# Designing a minibinder for tail tubular protein A

The target is tail tubular protein A from Phyllobacteriaceae, possibly a single domain of it. Its binding site is mostly helical, with neighbouring loops and a short stretch of strand. All structures and changes in binding described here come from computation, not experiment.

Target sequence: MTDQLSLYNGALIKLGQPRLGALTDEGKARRALDAEYAKTVKGCLEAAFWNFAMRFVQLEATPSVGSNFGYQYVFDKPDDWLRTAGVTSDDFGRVPLLDYDDRTSRILANISIIYLRYVSNDEDYGLDLGLWPQSFVDYVETCLASATCEEVTGSSDRKDKLEKARDKAKYKASNTDAMNEAVTRYPPPGRLVQSRGSSSRGRPFGLR

Starting binder: NEIEELEKIIIALMRLIHELFEIIREIAQRSGDDEYAHEEIENLIELIRNIQEMIEELEEEVEELEQ

Here is the predicted structure of the unmutated complex.
Amino acid sequence: MTDQLSLYNGALIKLGQPRLGALTDEGKARRALDAEYAKTVKGCLEAAFWNFAMRFVQLEATPSVGSNFGYQYVFDKPDDWLRTAGVTSDDFGRVPLLDYDDRTSRILANISIIYLRYVSNDEDYGLDLGLWPQSFVDYVETCLASATCEEVTGSSDRKDKLEKARDKAKYKASNTDAMNEAVTRYPPPGRLVQSRGSSSRGRPFGLR
Amino acid sequence: NEIEELEKIIIALMRLIHELFEIIREIAQRSGDDEYAHEEIENLIELIRNIQEMIEELEEEVEELEQ
């Protein structure tokens, strides 16, 4: 089961360091991991459009007075928003809204109700460690190891190797996530070709 | 060394796959259920699968060199 202690110990293995028994253990390594944990997890969640962290909500706006970069309506982003994956005009998420402006804390659009698909850090989404695929766990652990390597080991050479491992872990996790969705929507040739031959319409792709 | 060169190629191919998935996402987000978009996405997925096979072959070579 994935929890914060197991993430720390996964990173420590990559650093060649002793395991922790508890998150309250004394030591340089534990304090370094504490300093890097929250920002590392946030950065990893922001790095791709993870299916386990994907949330879809309706937003309603108050009409603005005058122009706001040419848009009539302003929407506050949810408190758990990390990254916008898409905006639709319908509640089934099938009609893309292309004309919107995504700002730091707000979204601007010309319709008064939008549907936002976004990467969430909510406890039931991105921060539900029980939902994390193993490839994402490895990515987080490698990021933690890379971020703490110089402080814990004093080695720039180990950090360089860990940064390469981090990049590989990132692509492995994000590619696995994206391929799993693609396989669901676009099954391998043969079976899909036969099904498509009896249908004029492909599978819906719009909800991401 | 030879293993390090193979690993650089593997990472570059994995990055290429990532970029191809980003293109697929942009097509899907822009076009919805459009038939031309669906066909274009299927072609990109086929390309991605071919690159995955190349990565698997290179990973086998790395494993053989490590024994």
């Amino acid at each position: 089961m994935t929890d914060q202690l197991s993430l720390y110990n996964g990173a420590l293995i990559k650093l060649g360091q002793p395991r922790l028994g508890a998150l309250t253990d004394e030591g340089k390594a534990r304090r370094a991991l504490d300093a890097e944990y929250a920002k590392t997890v946030k950065g990893c969640l922001e790095a791709a459009f993870w299916n386990f962290a994907m949330r879809f909500v309706q937003l309603e706006a108050t009409p603005s007075v005058g122009s706001n970069f040419g848009y009539q309506y302003v929407f506050d982003k949810p408190d758990d928003w990390l990254r916008t994956a898409g905006v639709t005009s319908d509640d089934f998420g099938r009609v893309p809204l292309l004309d919107y402006d995504d700002r730091t804390s707000r979204i601007l659009a010309n319709i008064s109700i939008i549907y936002l698909r976004y990467v969430s850090n909510d406890e039931d989404y991105g921060l539900d460690l029980g939902l994390w695929p193993q490839s994402f766990v490895d990515y987080v652990e490698t990021c933690l190891a890379s971020a703490t390597c110089e402080e814990v080991t004093g080695s720039s050479d180990r950090k360089d190797k860990l940064e390469k491992a981090r990049d590989k872990a990132k692509y492995k996790a994000s590619n696995t996530d994206a391929m799993n969705e693609a396989v669901t929507r676009y099954p391998p040739p043969g079976r899909l070709v036969q099904s498509r031959g009896s249908s004029s319409r492909g599978r819906p792709f719009g909800l991401r | 060394n030879e293993i390090e060169e193979l690993e650089k190629i593997i990472i570059a191919l994995m990055r290429l796959i990532h970029e191809l998935f980003e293109i697929i996402r942009e097509i899907a987000q822009r076009s919805g259920d459009d038939e031309y978009a669906h066909e274009e996405i299927e072609n990109l997925i086929e390309l991605i699968r071919n690159i995955q096979e190349m990565i698997e072959e290179l990973e086998e070579e790395v494993e053989e060199l490590e024994q």

The 67-residue binder meets the target through two helices. Helix 1 runs along target K168, Y171 and N175, while helix 2 rests on target M179, A182 and Y186. Each trial alters the best design so far and is compared with it. Substitutions always refer to the binder.

## Along the two helices

Problem 1. What happens when I11V in helix 1 is combined with E35M and Q52E in helix 2?

Solution. Predicted affinity falls sharply, and the set is dropped. Binder I11 originally rests against target K168, while E35 and Q52 only graze target R201 and M179. The variant has no reliable placement, so its contacts cannot reveal which substitution matters.

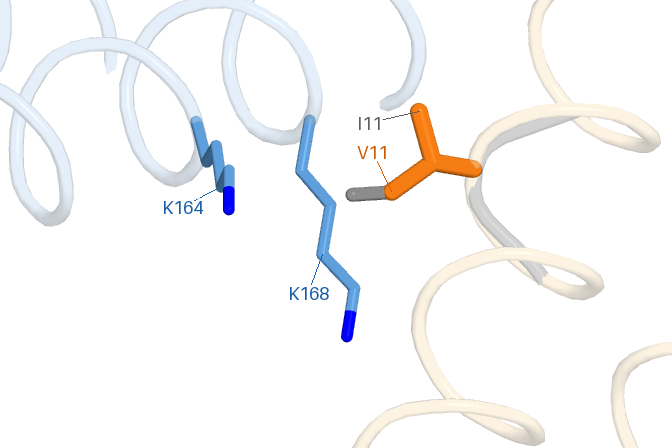
I11V overlaid on the earlier pose near target K164 and K168, with the old side chain gray, the new one orange and target residues blue. Each close-up shows one of several predicted models, with close polar atoms joined by dashes; some don't hold up in repeat predictions, and the text doesn't count them.

Problem 2. How does H38Q, in helix 2, fare?

Solution. It is predicted to be tolerated, without gain, so histidine stays. Glutamine lies against target Y186 as histidine does, suggesting that this contact needs no ring from the binder.

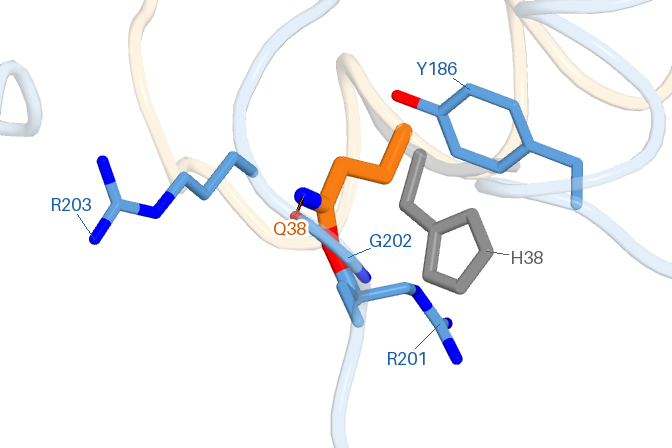
H38Q with target Y186, R201, G202 and R203.

Problem 3. What does the charge reversal E39R do in helix 2?

Solution. Predicted affinity holds steady, and the substitution is not kept. Neither side chain makes a lasting contact with the target.

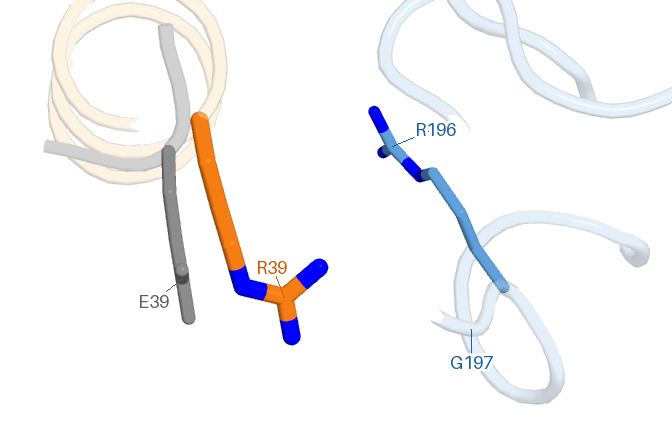
E39R with target R196 and G197.

Problem 4. What about the shorter acid, E39D?

Solution. The modelled interaction is again about the same, so E39 remains. Aspartate also finds no steady partner. Elsewhere, binder R25 comes to rest on target F205, without evident benefit.

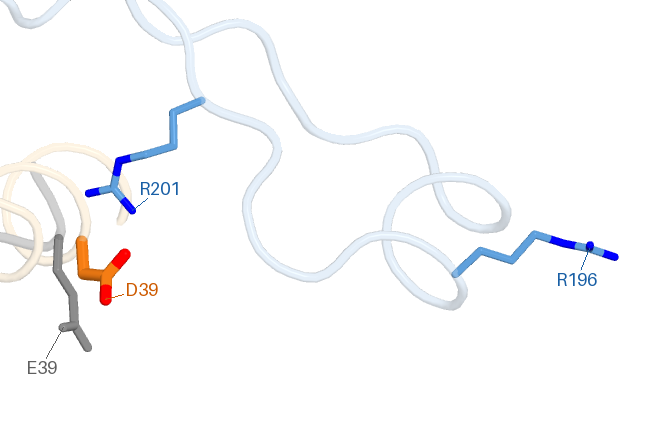
E39D with target R196 and R201.

## The length of helix 1

Problem 5. How does H18F, midway along helix 1, affect binding?

Solution. The modelled interaction gets stronger, and F18 is carried forward. Histidine sits against target Y171 and hydrogen-bonds to target S174. Phenylalanine gives up that bond but packs against target K170, Y171 and S174, while the backbone hydrogen bond with target N175 survives. A larger, nonpolar ring probably suits this surface, formed partly by tyrosine's ring and lysine's hydrocarbon stem.

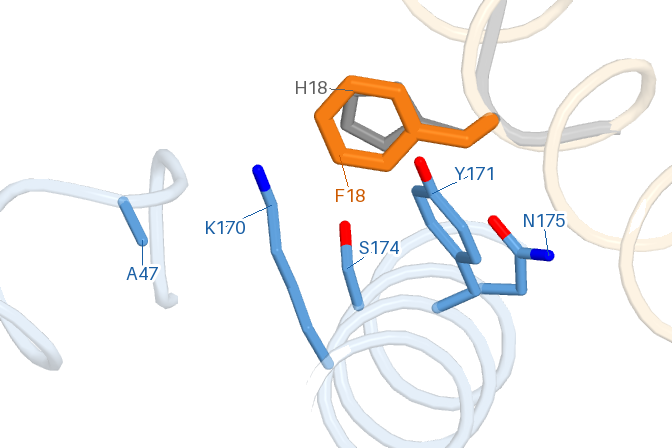
H18F with target A47, K170, Y171, S174 and N175.

Problem 6. What follows from R15L, I17K and A28F, all in helix 1?

Solution. Together they are predicted to be severely damaging, and none is kept. Binder R15 normally lies on target Y171, I17 on target N175, and A28 on target P204 and F205. No dependable pose emerges for the variant, leaving the cause unresolved.

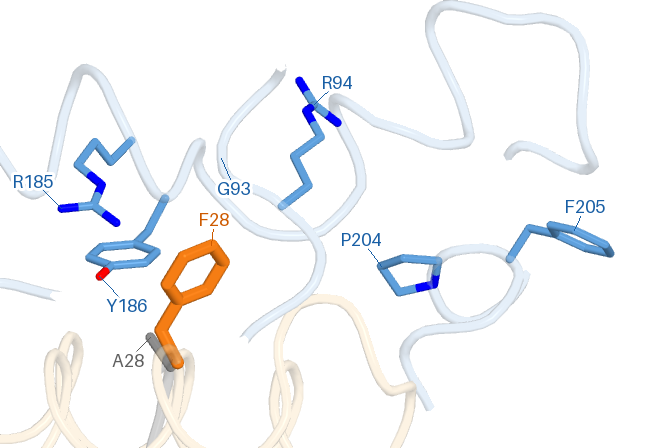
A28F with target R94, R185, Y186, P204 and F205.

Problem 7. How does A28K, late in helix 1, fare alone?

Solution. Predicted affinity is essentially unchanged, so alanine stays. Lysine trades alanine's contacts with target P204 and F205 for a salt bridge to target E181 and packing against target Y186. Binder R25 also gains a hydrogen bond to the backbone of target A85. New contacts need not add up to a net gain.

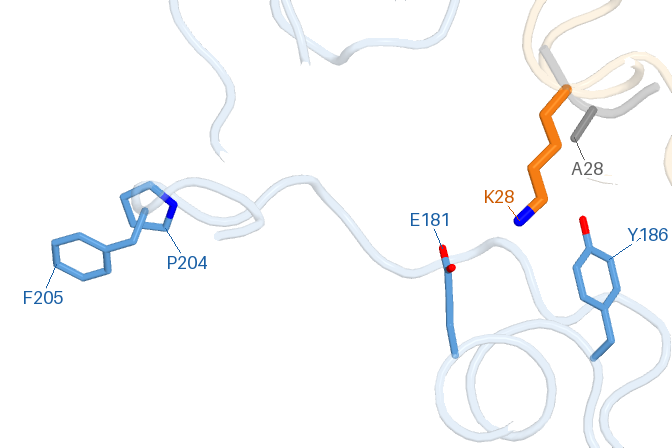
A28K with target E181, Y186, P204 and F205.

Problem 8. And the opposite charge, A28E?

Solution. This is predicted to be advantageous and joins the best design so far. Glutamate forms a salt bridge with target R185 and a hydrogen bond with target Y186. The bond from binder R25 to target A85 appears here too, but since it also accompanies lysine, glutamate's own pairings are the likelier explanation.

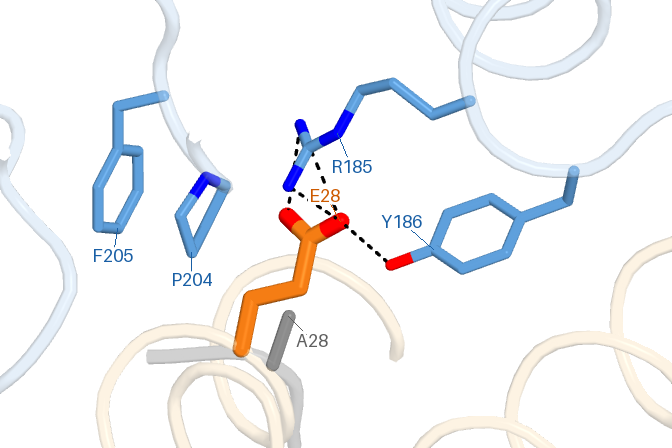
A28E with target R185, Y186, P204 and F205.

Problem 9. What does E2I do at the start of helix 1?

Solution. The modelled interaction hardly moves, and E2 stays. Neither residue engages the target, so the added hydrocarbon has nothing there to cover.

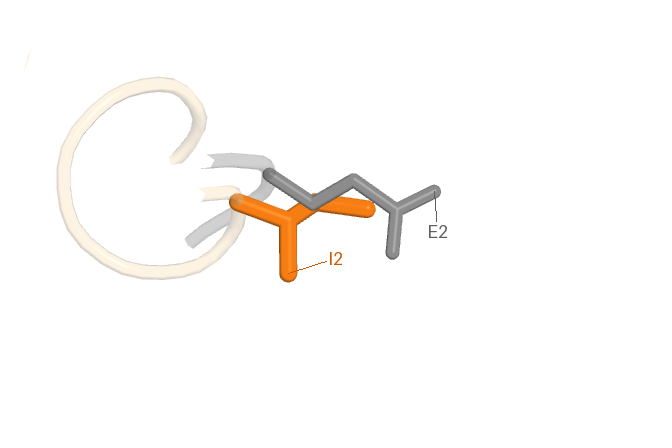
E2I, with no target residue close enough to draw.

## Both helices and the connecting loop

Problem 10. What comes of I17T and F18L in helix 1, with G32I in the loop?

Solution. Predicted affinity drops steeply, and the set is discarded. Binder T17 hydrogen-bonds to target N175 where isoleucine packs. L18 still touches target Y171, S174 and N175, but lacks the K170 contact and the backbone bond. I32, like glycine, only brushes target R94. The binder shifts, taking I11 and M14 off target K168 and F21 off target N175. Losing the ring may contribute, but this trial cannot separate the substitutions.

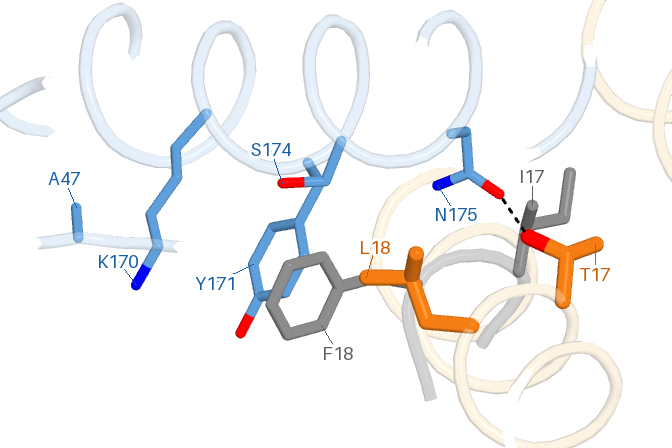
F18L and I17T with target K170, Y171, S174 and N175.

Problem 11. How do M14W and R15Y in helix 1 fare alongside H38R in helix 2?

Solution. The modelled interaction gets much weaker, so none is adopted. Binder W14 keeps methionine's contacts with target K168, K172 and N175 but loses Y171. Y15 still meets target Y171, and R38 stays on target Y186 while adding a hydrogen bond to the target R185 backbone. The pose moves, and binder I11 also leaves target Y171. The bulky rings may crowd helix 1, though neither is tested alone.

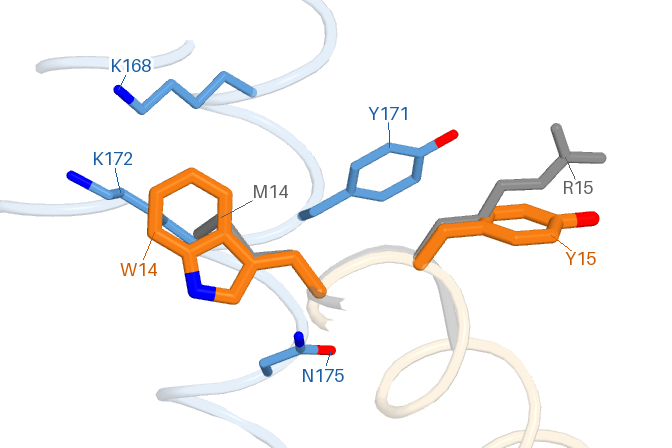
M14W and R15Y with target K168, Y171, K172 and N175.

Problem 12. What is the effect of D33V in the loop?

Solution. It is predicted to be tolerated but brings no advantage, and D33 stays. Aspartate only skims target R94, and valine has no steady partner, so little appears to be at stake.

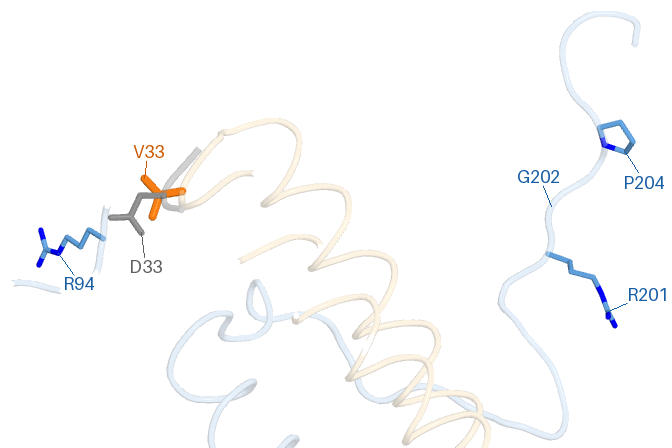
D33V with target R94, R201, G202 and P204.

Problem 13. What about E35H, early in helix 2?

Solution. Predicted affinity stays level, and E35 is retained. Neither residue holds a steady target contact. Binder F21 loses touch with target N175, at no apparent cost.

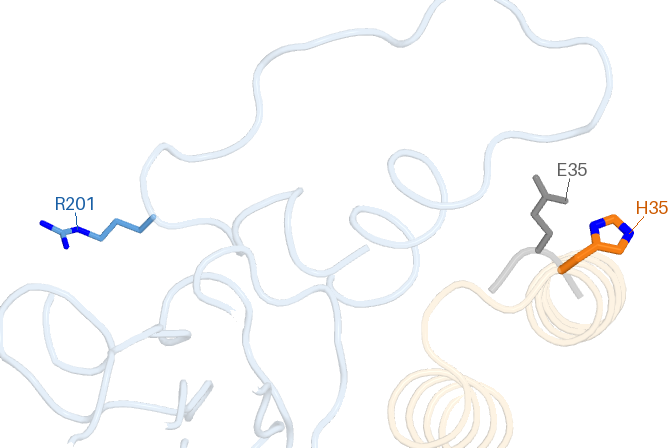
E35H with target R201.

Problem 14. What happens with E22Q in helix 1 plus H38S and I48F in helix 2?

Solution. The combination is predicted to be highly damaging and is set aside. Beforehand, binder E22 grazes target F49, H38 rests on target Y186, and I48 on target M179. Serine offers less surface and phenylalanine needs more room, but without a trustworthy pose neither can be blamed.

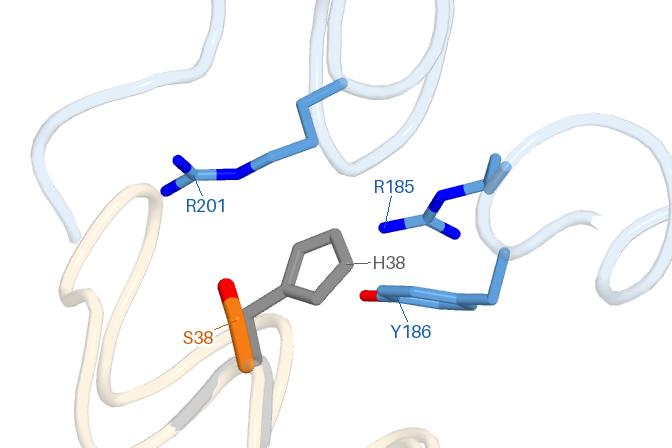
H38S overlaid on the earlier pose near target R185, Y186 and R201.

Problem 15. How does I17K in helix 1 fare with I45F and R49L in helix 2?

Solution. Predicted affinity falls a long way, and these too are dropped. Originally, binder I17 meets target N175, I45 sits on target A182 and Y186, and R49 lightly touches target M179, V183 and P188. The variant's placement is uncertain. Sharing I17K with trial 6 makes that lysine suspect, though it is never isolated.

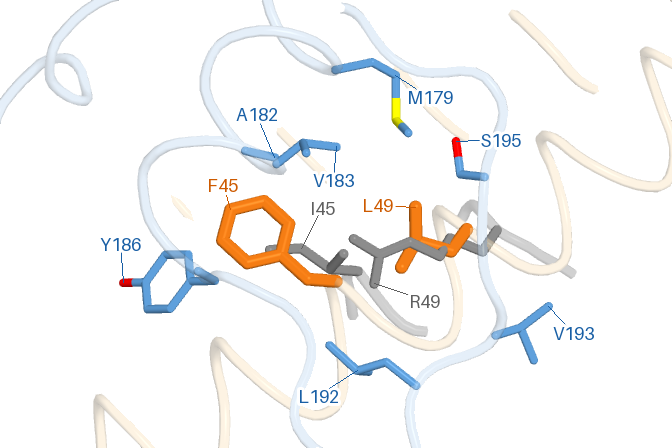
I45F and R49L with target M179, A182, V183 and Y186.

## The target helix from K164 to M179

Problem 16. What results from K8D and I17V in helix 1, with I48A in helix 2?

Solution. Predicted affinity rises, and all three are carried forward. Binder K8 has no steady partner, whereas D8 forms a salt bridge with target K164, which binder I11 now also touches. V17 preserves the contact with target N175, while A48 only just reaches target M179. Binder M14 leaves target K172, and F21 leaves target N175. Replacing a like charge with an opposite one plausibly helps, but the credit belongs to the set.

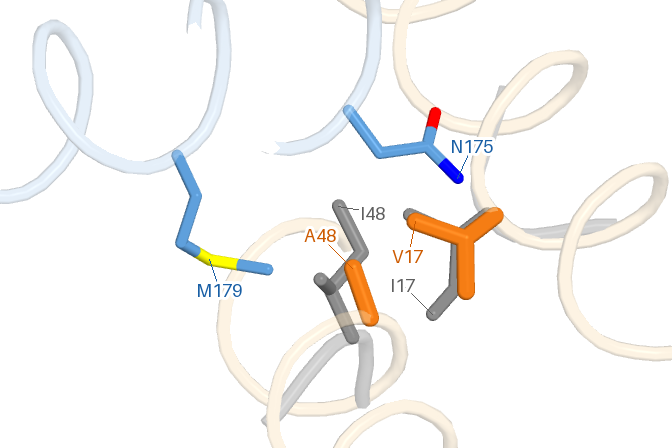
I17V and I48A with target N175 and M179.

Problem 17. What do D8Y and F21I in helix 1 do together with I41F in helix 2?

Solution. The modelled interaction gets weaker, and the set is not kept. Binder I21 adds target N175 and F205 to its contacts with A178 and M179, and F41 adds target P204 to Y186. Binder I24 and E28 also reach target F205, and E28 meets target R203. However, Y8 cannot replace the salt bridge to target K164, and E28 loses its bridge to target R185. Binder I11 leaves target K164, and F18 leaves target K170. These losses may outweigh the extra packing.

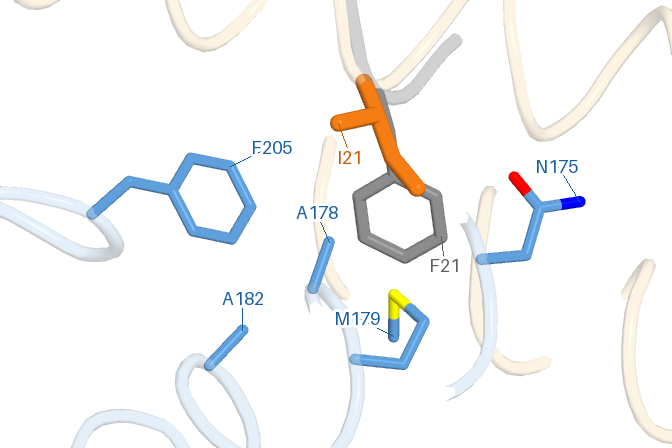
F21I with target N175, A178, M179, A182 and F205.

Problem 18. How does F18L, in helix 1, fare alone?

Solution. It is predicted to be very damaging, so F18 stays. Leucine retains target K170 and Y171 but loses S174 and the backbone bond with N175. The binder shifts: I11 and R15 come off target Y171, and M14 loses its backbone bond with target N175. New salt bridges, from binder R15 to target D167 and binder R25 to target E181, do not compensate, nor does binder V17 meeting target Y171. Since histidine and phenylalanine both support the pose, a flat ring seems to matter beyond hydrophobicity alone.

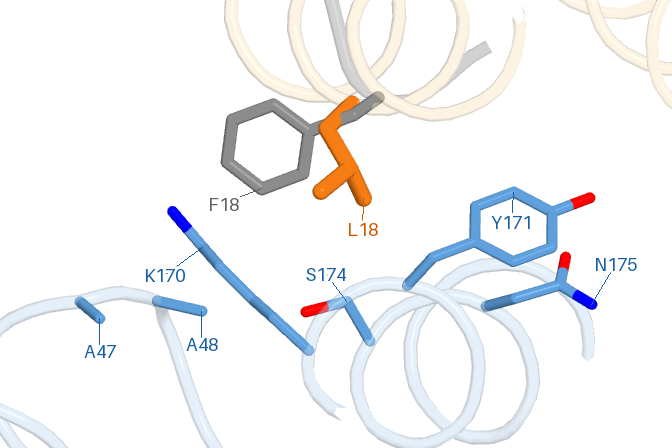
F18L with target A47, K170, Y171, S174 and N175.

## What this target wants from a binder

The best design overall comes from trial 16 and carries K8D, I17V, H18F, A28E and I48A. Its predicted binding is far stronger than the starting binder's, and its interface is modelled with confidence.

Final binder: NEIEELEDIIIALMRLVFELFEIIREIEQRSGDDEYAHEEIENLIELARNIQEMIEELEEEVEELEQ

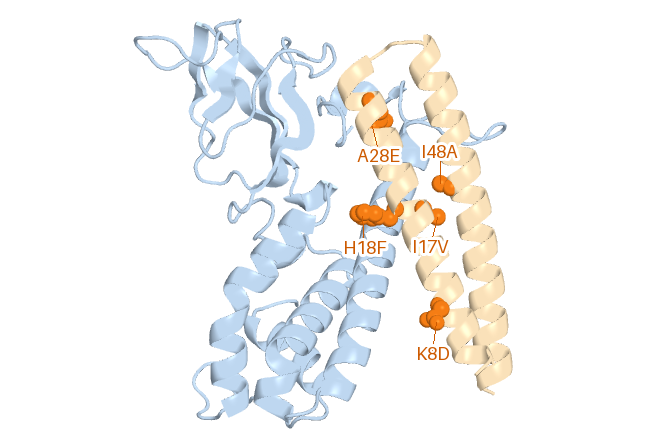
The final complex, with the target pale blue, the binder pale orange and side chains that differ from the start as orange spheres.

The predictions favor a nonpolar strip on helix 1, centred on an aromatic ring at binder position 18 against target K170, Y171 and S174. Binder I11, M14, V17 and F21 extend that strip from target K164 to M179. Acids flank it: binder E7, D8 and E28 pair with target K168, K164 and R185, respectively. The evidence is most direct for F18 and E28, each introduced alone.

On helix 2, binder H38, I41, E42 and I45 cover target Y186, while R49 and Q52 meet target M179. Glutamine also serves at binder position 38, and positions 2, 33, 35 and 39 appear indifferent to the single substitutions tried.

The predictions argue most clearly against leucine at binder position 18. Lysine at 17 and bulky rings at 14, 15, 28, 41, 45 or 48 also warrant caution, although they appear only in combinations. Overall, the models favor well-placed acids and packing that keeps helix 1 seated along target Y171 and N175.